Target: DUF2384 domain-containing protein from Microvirga (the sequence may be a single domain of it)

Target sequence: MSAAPAASIQSHDAAIVAKAVSRAAERLGLPGKVLGATIGLSEPSISRLKKGSYVLAPDSKSFELAILFLRAYRSLDAIVGGDATVAGRWLNSFNTALNARPVDAIQRITGLYQIIEYLDSRRAPL

Starting binder: MSKKEKRKRIYRDVAEALIRIFARDGKDENYEEYAFMLRLAKKYGNKYSEEDVIEFIKKYKKR

Predicted complex (target, then binder):
């Protein structure tokens, strides 16, 4: 009789993740097409996600990829000290360790993992 | 590192990402987002305490 709030909370938490993904991509200057390729969503779905009207189901592959994208964002933001301009330049510059521009590599799941590992190795020791 | 410990690290990094994103959003009314970040920190063993999360949010909101 009283359990409905738990389901609402989980659905609400997924909406927060979606909002965060949209905001992080905007700060990085990632085009919607690139974000869509990164998290496995079509361009119309990305448009809805930016408006807050796309339901990013927590058990979906796109939610899992969104979580990985946010992890990459956290590591990059930590390295650049919150300087979105520096972060954007890094994304668009050829990186010899990745053998790619990060903005191109991030669109593949293997590239996304490579970026996360690269960024984590460049952070100060915990 | 076990599968459970790897998952904890991933969601700890996500909680920090959310703080960095929403604190820089500049909106004073991000309460639900901050509550979610605190739940993640508590549930997944985030290295930040609830007090640390609150102080982090205040720091970024000060511009």
């Amino acid at each position: 009789m009283s359990a409905a709030p738990a389901a609402s909370i989980q659905s609400h938490d997924a909406a927060i993740v979606a909002k965060a993904v949209s905001r992080a991509a905007e700060r990085l200057g990632l085009p919607g097409k690139v974000l869509g390729a990164t998290i496995g969503l079509s361009e119309p779905s990305i448009s809805r996600l930016k408006k807050g009207s796309y339901v990013l189901a927590p058990d979906s592959k796109s939610f899992e990829l969104a979580i990985l994208f946010l992890r990459a964002y956290r590591s990059l933001d930590a390295i650049v000290g919150g300087d979105a301009t520096v972060a954007g330049r890094w994304l668009n510059s050829f990186n010899t360790a990745l053998n790619a521009r990060p903005v191109d590599a991030i669109q593949r799941i293997t590239g996304l993992y490579q970026i996360i590992e690269y960024l984590d190795s460049r952070r100060a020791p915990l | 590192m076990s599968k459970k410990e790897k998952r904890k690290r991933i969601y700890r990094d996500v909680a920090e990402a959310l703080i960095r994103i929403f604190a820089r959003d500049g909106k004073d009314e991000n309460y639900e987002e901050y509550a979610f970040m605190l739940r993640l920190a508590k549930k997944y063993g985030n290295k930040y305490s609830e007090e640390d999360v609150i102080e982090f949010i205040k720091k970024y909101k000060k511009r």

All structures here were computed, and every effect on binding is a judgement drawn from a predicted interface, not a measurement.

## Round 1: A15L, E29S, R39K

With A15L, E29S and R39K made together, predicted affinity was higher than for the starting binder, and all three were carried forward. Position 15, in the binder's first helix, had no stable contact with the target as either alanine or leucine. In the loop between the first two helices, Glu29 had also been out of contact, while Ser29 brushed the target's Arg23. In the second helix, Lys39 kept the salt bridge that Arg39 had made with the target's Asp13. These small differences did not explain the gain, and no single substitution could be credited.

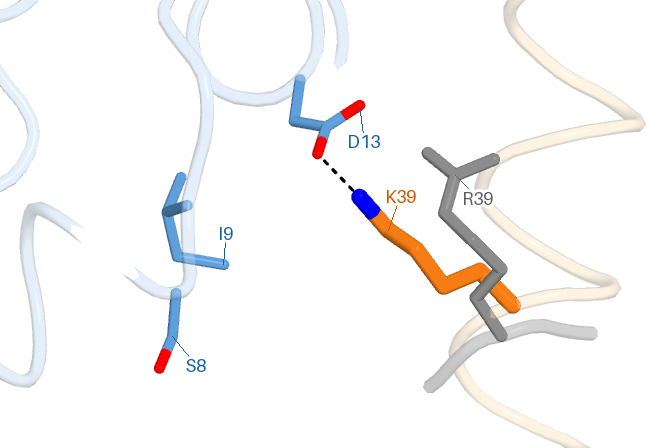
R39K beside the target's Ser8, Ile9 and Asp13, with the old side chain in gray, the new one in orange and target residues in blue. Each close-up shows one of several predicted models, with close polar atoms joined by dashes; only those that persist from model to model count as bonds in the text.

## Round 2: D13T, R20F

The first-helix substitutions D13T and R20F left predicted affinity about the same, and the best design so far stayed in place. The binder's Asp13 had formed salt bridges with the target's Arg71 and Arg74, whereas the uncharged Thr13 only rested against Arg71. The binder's Arg20 had lain along the target's Arg74, Asp77 and Ala78, pairing its charge with Asp77; Phe20 kept just the contact with Arg74.

Elsewhere, the binder's Glu16 gained a salt bridge to the target's Arg123, which may have offset some of the loss. The original charge pairs at positions 13 and 20 appeared to be dispensable, at least in this combination.

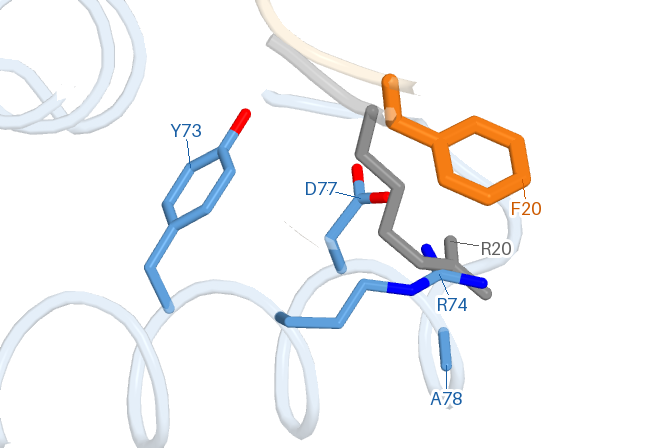
R20F with the target's Tyr73, Arg74, Asp77 and Ala78.

## Round 3: E33M

E33M alone lowered predicted affinity and was not kept. Glu33, in the binder's second helix, had lain against the target's Ile16 and Lys19 and formed a salt bridge with the lysine. Met33 still reached Ile16 but lost Lys19 entirely. Methionine can cover a hydrophobic neighbour but cannot pair with a positive charge, so the missing salt bridge was the likely cost.

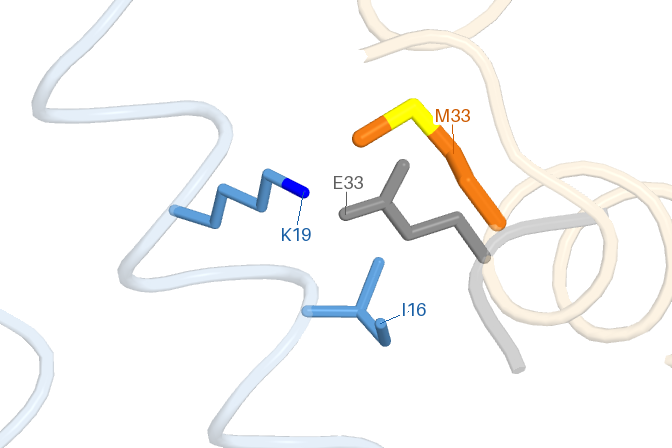
E33M with the target's Ile16 and Lys19.

## Round 4: R20K, S29V

Predicted affinity was essentially unchanged by R20K and S29V, and neither was adopted. Like arginine, the binder's Lys20 lay against the target's Arg74 and formed a salt bridge with Asp77, although it no longer reached Ala78. In the loop, Val29 gave up the serine's faint contact with the target's Arg23. A salt bridge also appeared between the binder's Arg9 and the target's Asp120. Lysine seemed an adequate stand-in at position 20, with a similar long chain and the same charge.

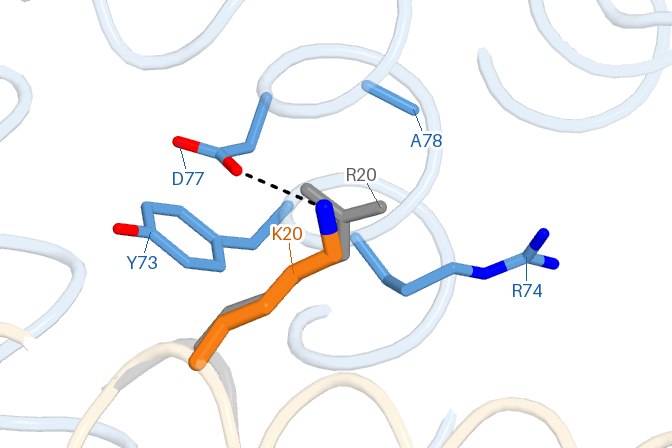
R20K with the target's Tyr73, Arg74, Asp77 and Ala78.

## Round 5: D13E, F22T

D13E combined with F22T gave much lower predicted affinity, and the pair was discarded. The binder's Glu13 preserved the aspartate's salt bridges to the target's Arg71 and Arg74. The larger change was further along the first helix, where Phe22 had spread across the target's Ile16, Lys19, Ala20 and Arg23, and Thr22 only grazed Arg23. The binder's Asp25 also lost its salt bridge to the target's Arg27.

A small polar side chain cannot cover the surface that an aromatic ring does. That made F22T the more probable cause, although this round did not separate the two substitutions.

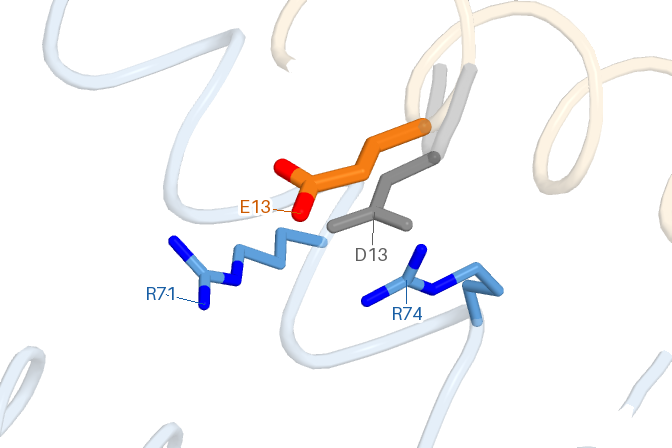
D13E with the target's Arg71 and Arg74.

## Round 6: V14N

Predicted affinity fell sharply with V14N, which was dropped. Val14, in the binder's first helix, had sat against the target's Ile67. Asn14 stayed there and added a hydrogen bond to that residue's backbone, while the binder's Tyr11 lost contact with the target's Ile9. The new hydrogen bond evidently did not make up for placing a polar amide against a hydrophobic side chain, probably because the amide had to give up favourable interactions with water.

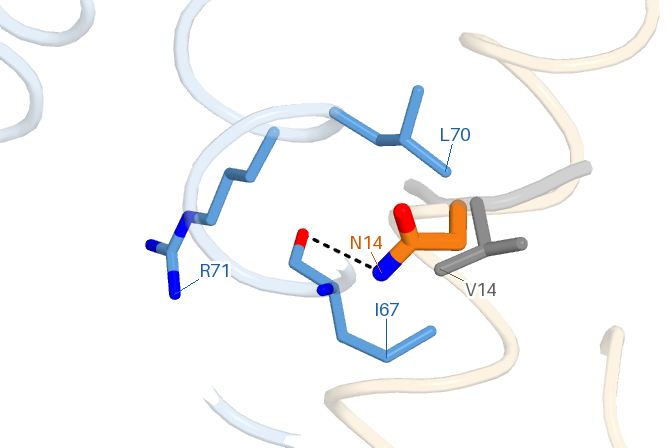
V14N with the target's Ile67, Leu70 and Arg71.

## Round 7: F22I

The single substitution F22I made predicted affinity much lower, so the binder kept Phe22. No reliable bound arrangement emerged for the variant, leaving no isoleucine contacts to compare with those of the ring on the target's Ile16, Lys19, Ala20 and Arg23. Isoleucine is hydrophobic too, but it is shorter and branches close to the backbone. The result suggested that this site needed the reach and flat shape of phenylalanine as well as its nonpolar character.

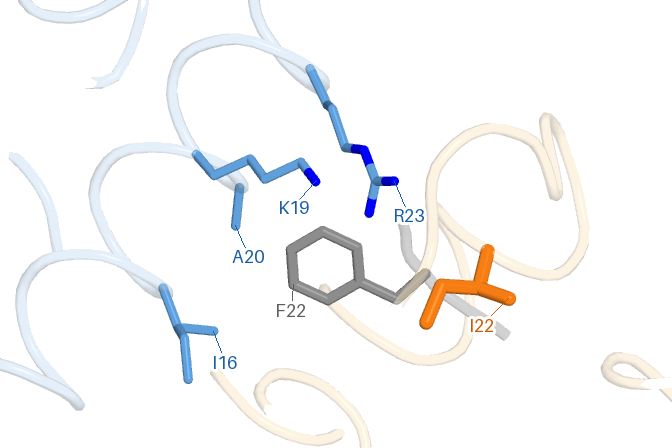
F22I with the target's Ile16, Lys19, Ala20 and Arg23.

## Round 8: K43L

K43L raised predicted affinity, and this variant became the best design so far. Lys43, in the binder's second helix, had only skimmed the target's Ser8, and Leu43 made no stable contact with the target. The gain belonged to this substitution, but the contacts did not account for it. Leucine may have steadied the helix, or removing a positive charge may have suited a target surface rich in arginine.

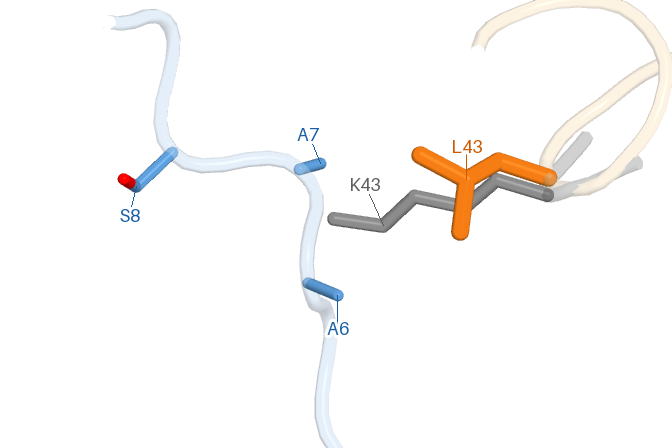
K43L with the target's Ala6, Ala7 and Ser8.

## Round 9: E16D, R24F, D25S

Three first-helix substitutions, E16D, R24F and D25S, together brought predicted affinity down and were set aside. The binder's Asp16, though shorter than glutamate, maintained the salt bridge with the target's Arg74. The binder's Arg24 had paired with the target's Asp77, and its Asp25 with the target's Arg27; neither Phe24 nor Ser25 held any lasting contact. Losing these charge pairs at the end of the helix plausibly explained the decline, but their separate shares were unknown.

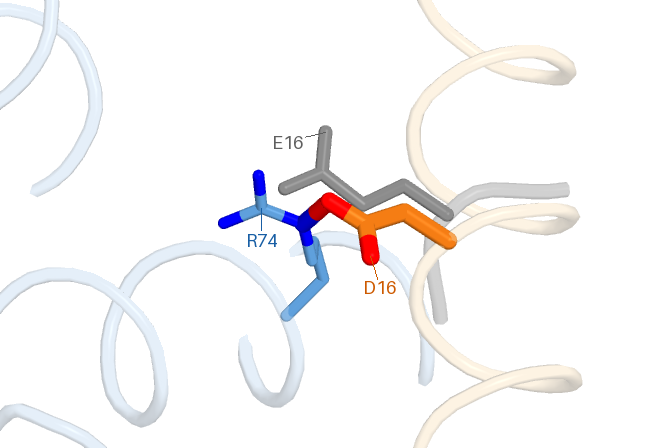
E16D with the target's Arg74.

## Round 10: L18K

With L18K, predicted affinity was far lower, and the substitution was rejected. Leu18, in the binder's first helix, had made only marginal contact with the target's Ala20, and the lysine variant could not be placed on the target with confidence. So slight a contact hardly explained so large a loss. The leucine may have helped hold the binder's own helices together, a job for which a charged side chain is poorly suited.

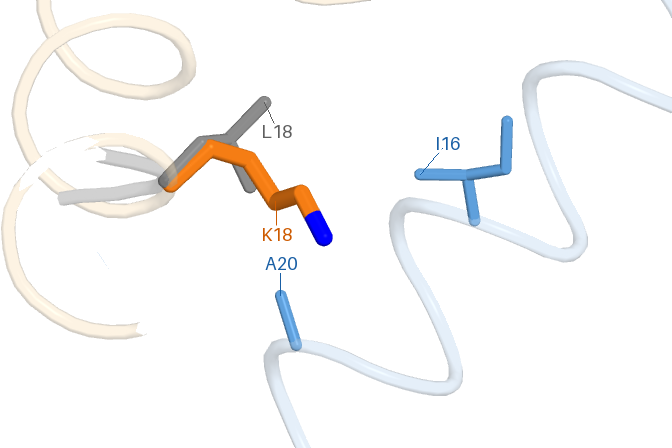
L18K with the target's Ile16 and Ala20.

## Round 11: A17L

A17L resulted in lower predicted affinity and was not carried forward. Ala17, in the binder's first helix, had rested on the target's Leu70, and the larger leucine reached Tyr73 and Arg74 as well. Its neighbours lost ground, however: the binder's Arg20 no longer lay against the target's Asp77 and Ala78, and the binder's Ile21 came away from the target's Tyr73. The extra bulk probably kept the helix from seating as closely, so wider contact at one position did not make a better interface.

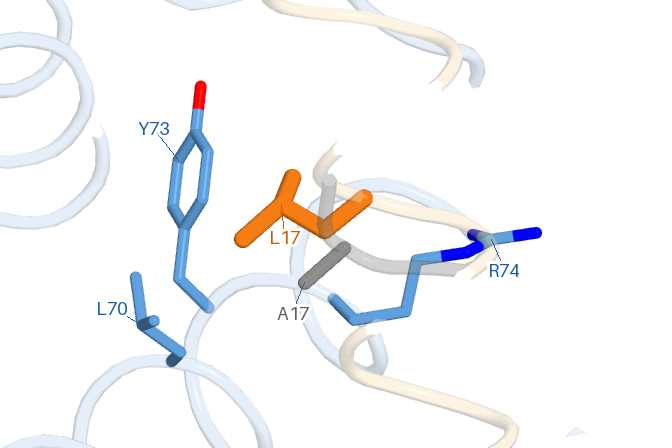
A17L with the target's Leu70, Tyr73 and Arg74.

## Round 12: K39Q

Predicted affinity went down with K39Q, and Lys39 was retained. This second-helix lysine had formed a salt bridge with the target's Asp13, as arginine had in the starting binder. Glutamine, polar but neutral, made no persistent contact. Because nothing else was substituted, this was good evidence that the positive charge at position 39 contributed to the modelled binding.

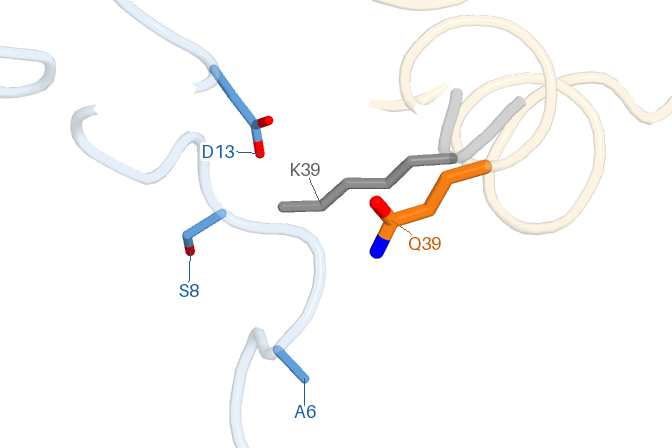
K39Q with the target's Ala6, Ser8 and Asp13.

## Round 13: R20Q, K39N

The variant carrying R20Q and K39N had lower predicted affinity than the best design so far and did not replace it. The binder's Gln20 stayed against the target's Arg74 and Asp77, with a hydrogen bond to Asp77 in place of the salt bridge. Asn39 lost the target's Asp13, just as glutamine had, and the binder's Phe22 slipped off the target's Arg23. Since neutralising position 39 had already been costly on its own, the decline could not be taken as evidence against Gln20.

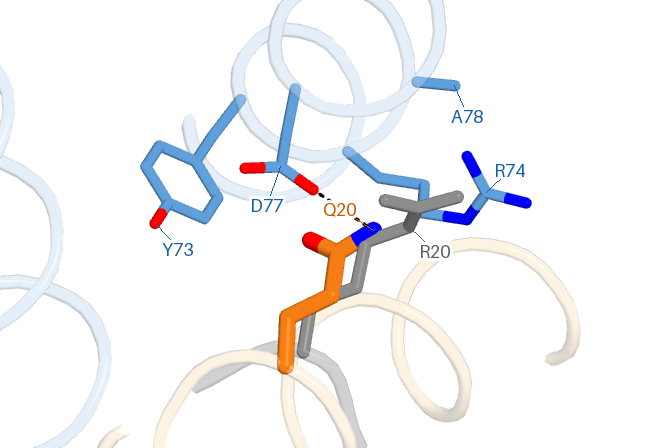
R20Q with the target's Tyr73, Arg74, Asp77 and Ala78.

## Round 14: R7K, A17V

R7K and A17V together produced a large drop in predicted affinity, and both were abandoned. Early in the binder's first helix, Lys7 lost only the arginine's glancing contact with the target's Pro5. Val17 kept the target's Leu70 and added Arg74, but the binder's Arg20 moved off the target's Arg74 and Ala78, and the binder's Ile10 left the target's Arg71.

This resembled A17L, where a larger side chain also gained contacts as its neighbours lost them. Valine is less favourable in a helix than alanine, too. Crowding at position 17 was therefore the likelier explanation, though R7K could not be excluded.

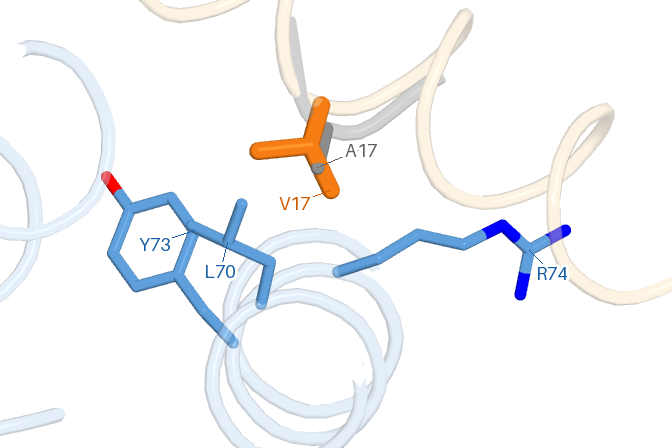
A17V with the target's Leu70, Tyr73 and Arg74.

## Round 15: I10F, F22E, E33F

Predicted affinity was much lower after I10F, F22E and E33F, so none was kept. In the binder's first helix, Ile10 had lain against the target's Arg71, while Phe10 met Ile67 instead. Glu22 made only light contact with the target's Arg23, giving up the patch that Phe22 had covered. In the second helix, Phe33 touched the target's Ile16 but lost the salt bridge to Lys19. The binder's Asp25 again lost its pairing with the target's Arg27.

In effect, the ring and the acid had swapped places, and the new ring apparently could not replace the old one. Both losses echoed earlier rounds, while the effect of I10F remained unresolved.

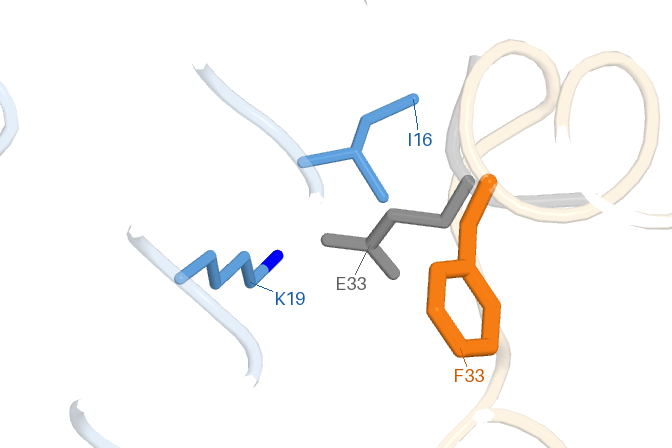
E33F with the target's Ile16 and Lys19.

## Round 16: K3E, E32A

Making K3E and E32A gave higher predicted affinity, and both were carried forward. Position 3, near the start of the binder's first helix, stayed clear of the target before and after. In the second helix, Ala32 brushed the target's Ile16 much as Glu32 had, and elsewhere the binder's Arg20 lost contact with the target's Ala78. The contacts offered no explanation for the gain. Glutamate near a helix's N-terminus and alanine within a helix both tend to stabilise it, but neither substitution was tried alone.

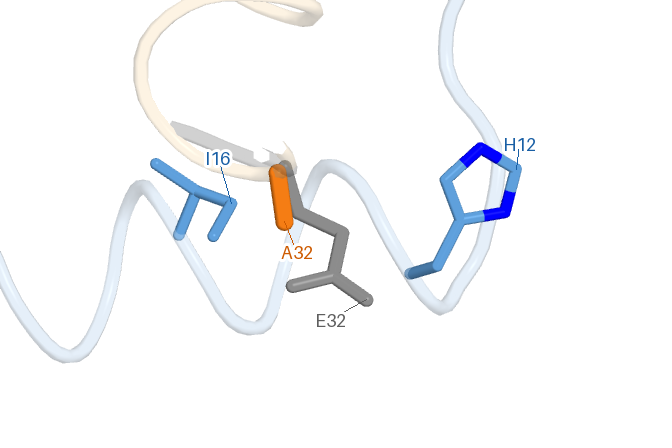
E32A with the target's His12 and Ile16.

## The final design

The best design overall came from round 16 and carried K3E, A15L, E29S, E32A, R39K and K43L. Its predicted affinity was far higher than that of the starting binder, and its interface was modelled with confidence.

Final binder: MSEKEKRKRIYRDVLEALIRIFARDGKDSNYAEYAFMLKLAKLYGNKYSEEDVIEFIKKYKKR

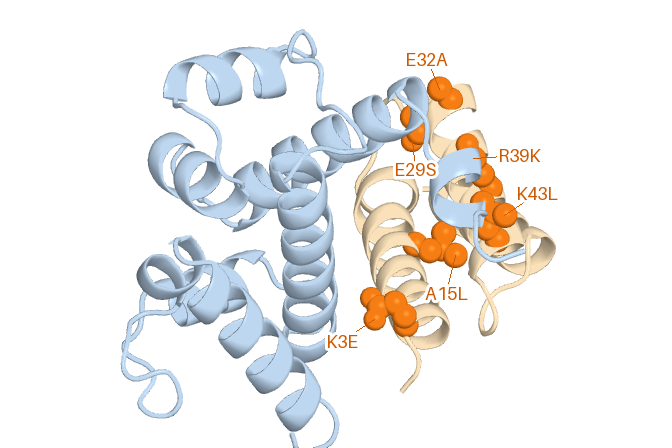
The whole final complex, with the target in pale blue, the binder in pale orange and the side chains that differ from the start as orange spheres.

## What the predictions favoured

The predictions favoured a close-fitting nonpolar centre on the binder's first helix: an aromatic Phe22 over the target's Ile16, Lys19, Ala20 and Arg23, a hydrophobic Val14 against Ile67, and a small Ala17 against Leu70. Leu18 also mattered, possibly for the binder's fold. The binder's Ile21 and Phe36 made broad contacts but were never varied.

Around that centre, they favoured complementary charges: an acid at binder position 33 for the target's Lys19, and a base at position 39 for the target's Asp13. The binder's Arg24 and Asp25, facing the target's Asp77 and Arg27, seemed worth keeping, though they were only changed together and alongside E16D. Binder positions 13 and 20 appeared more tolerant.

Improvements came from substitutions at the rim of the interface or away from it. The changes to avoid, by these predictions, were replacing the ring at position 22, putting polar or charged residues at 14 or 18, adding bulk at 17, and removing the charge at 33 or 39.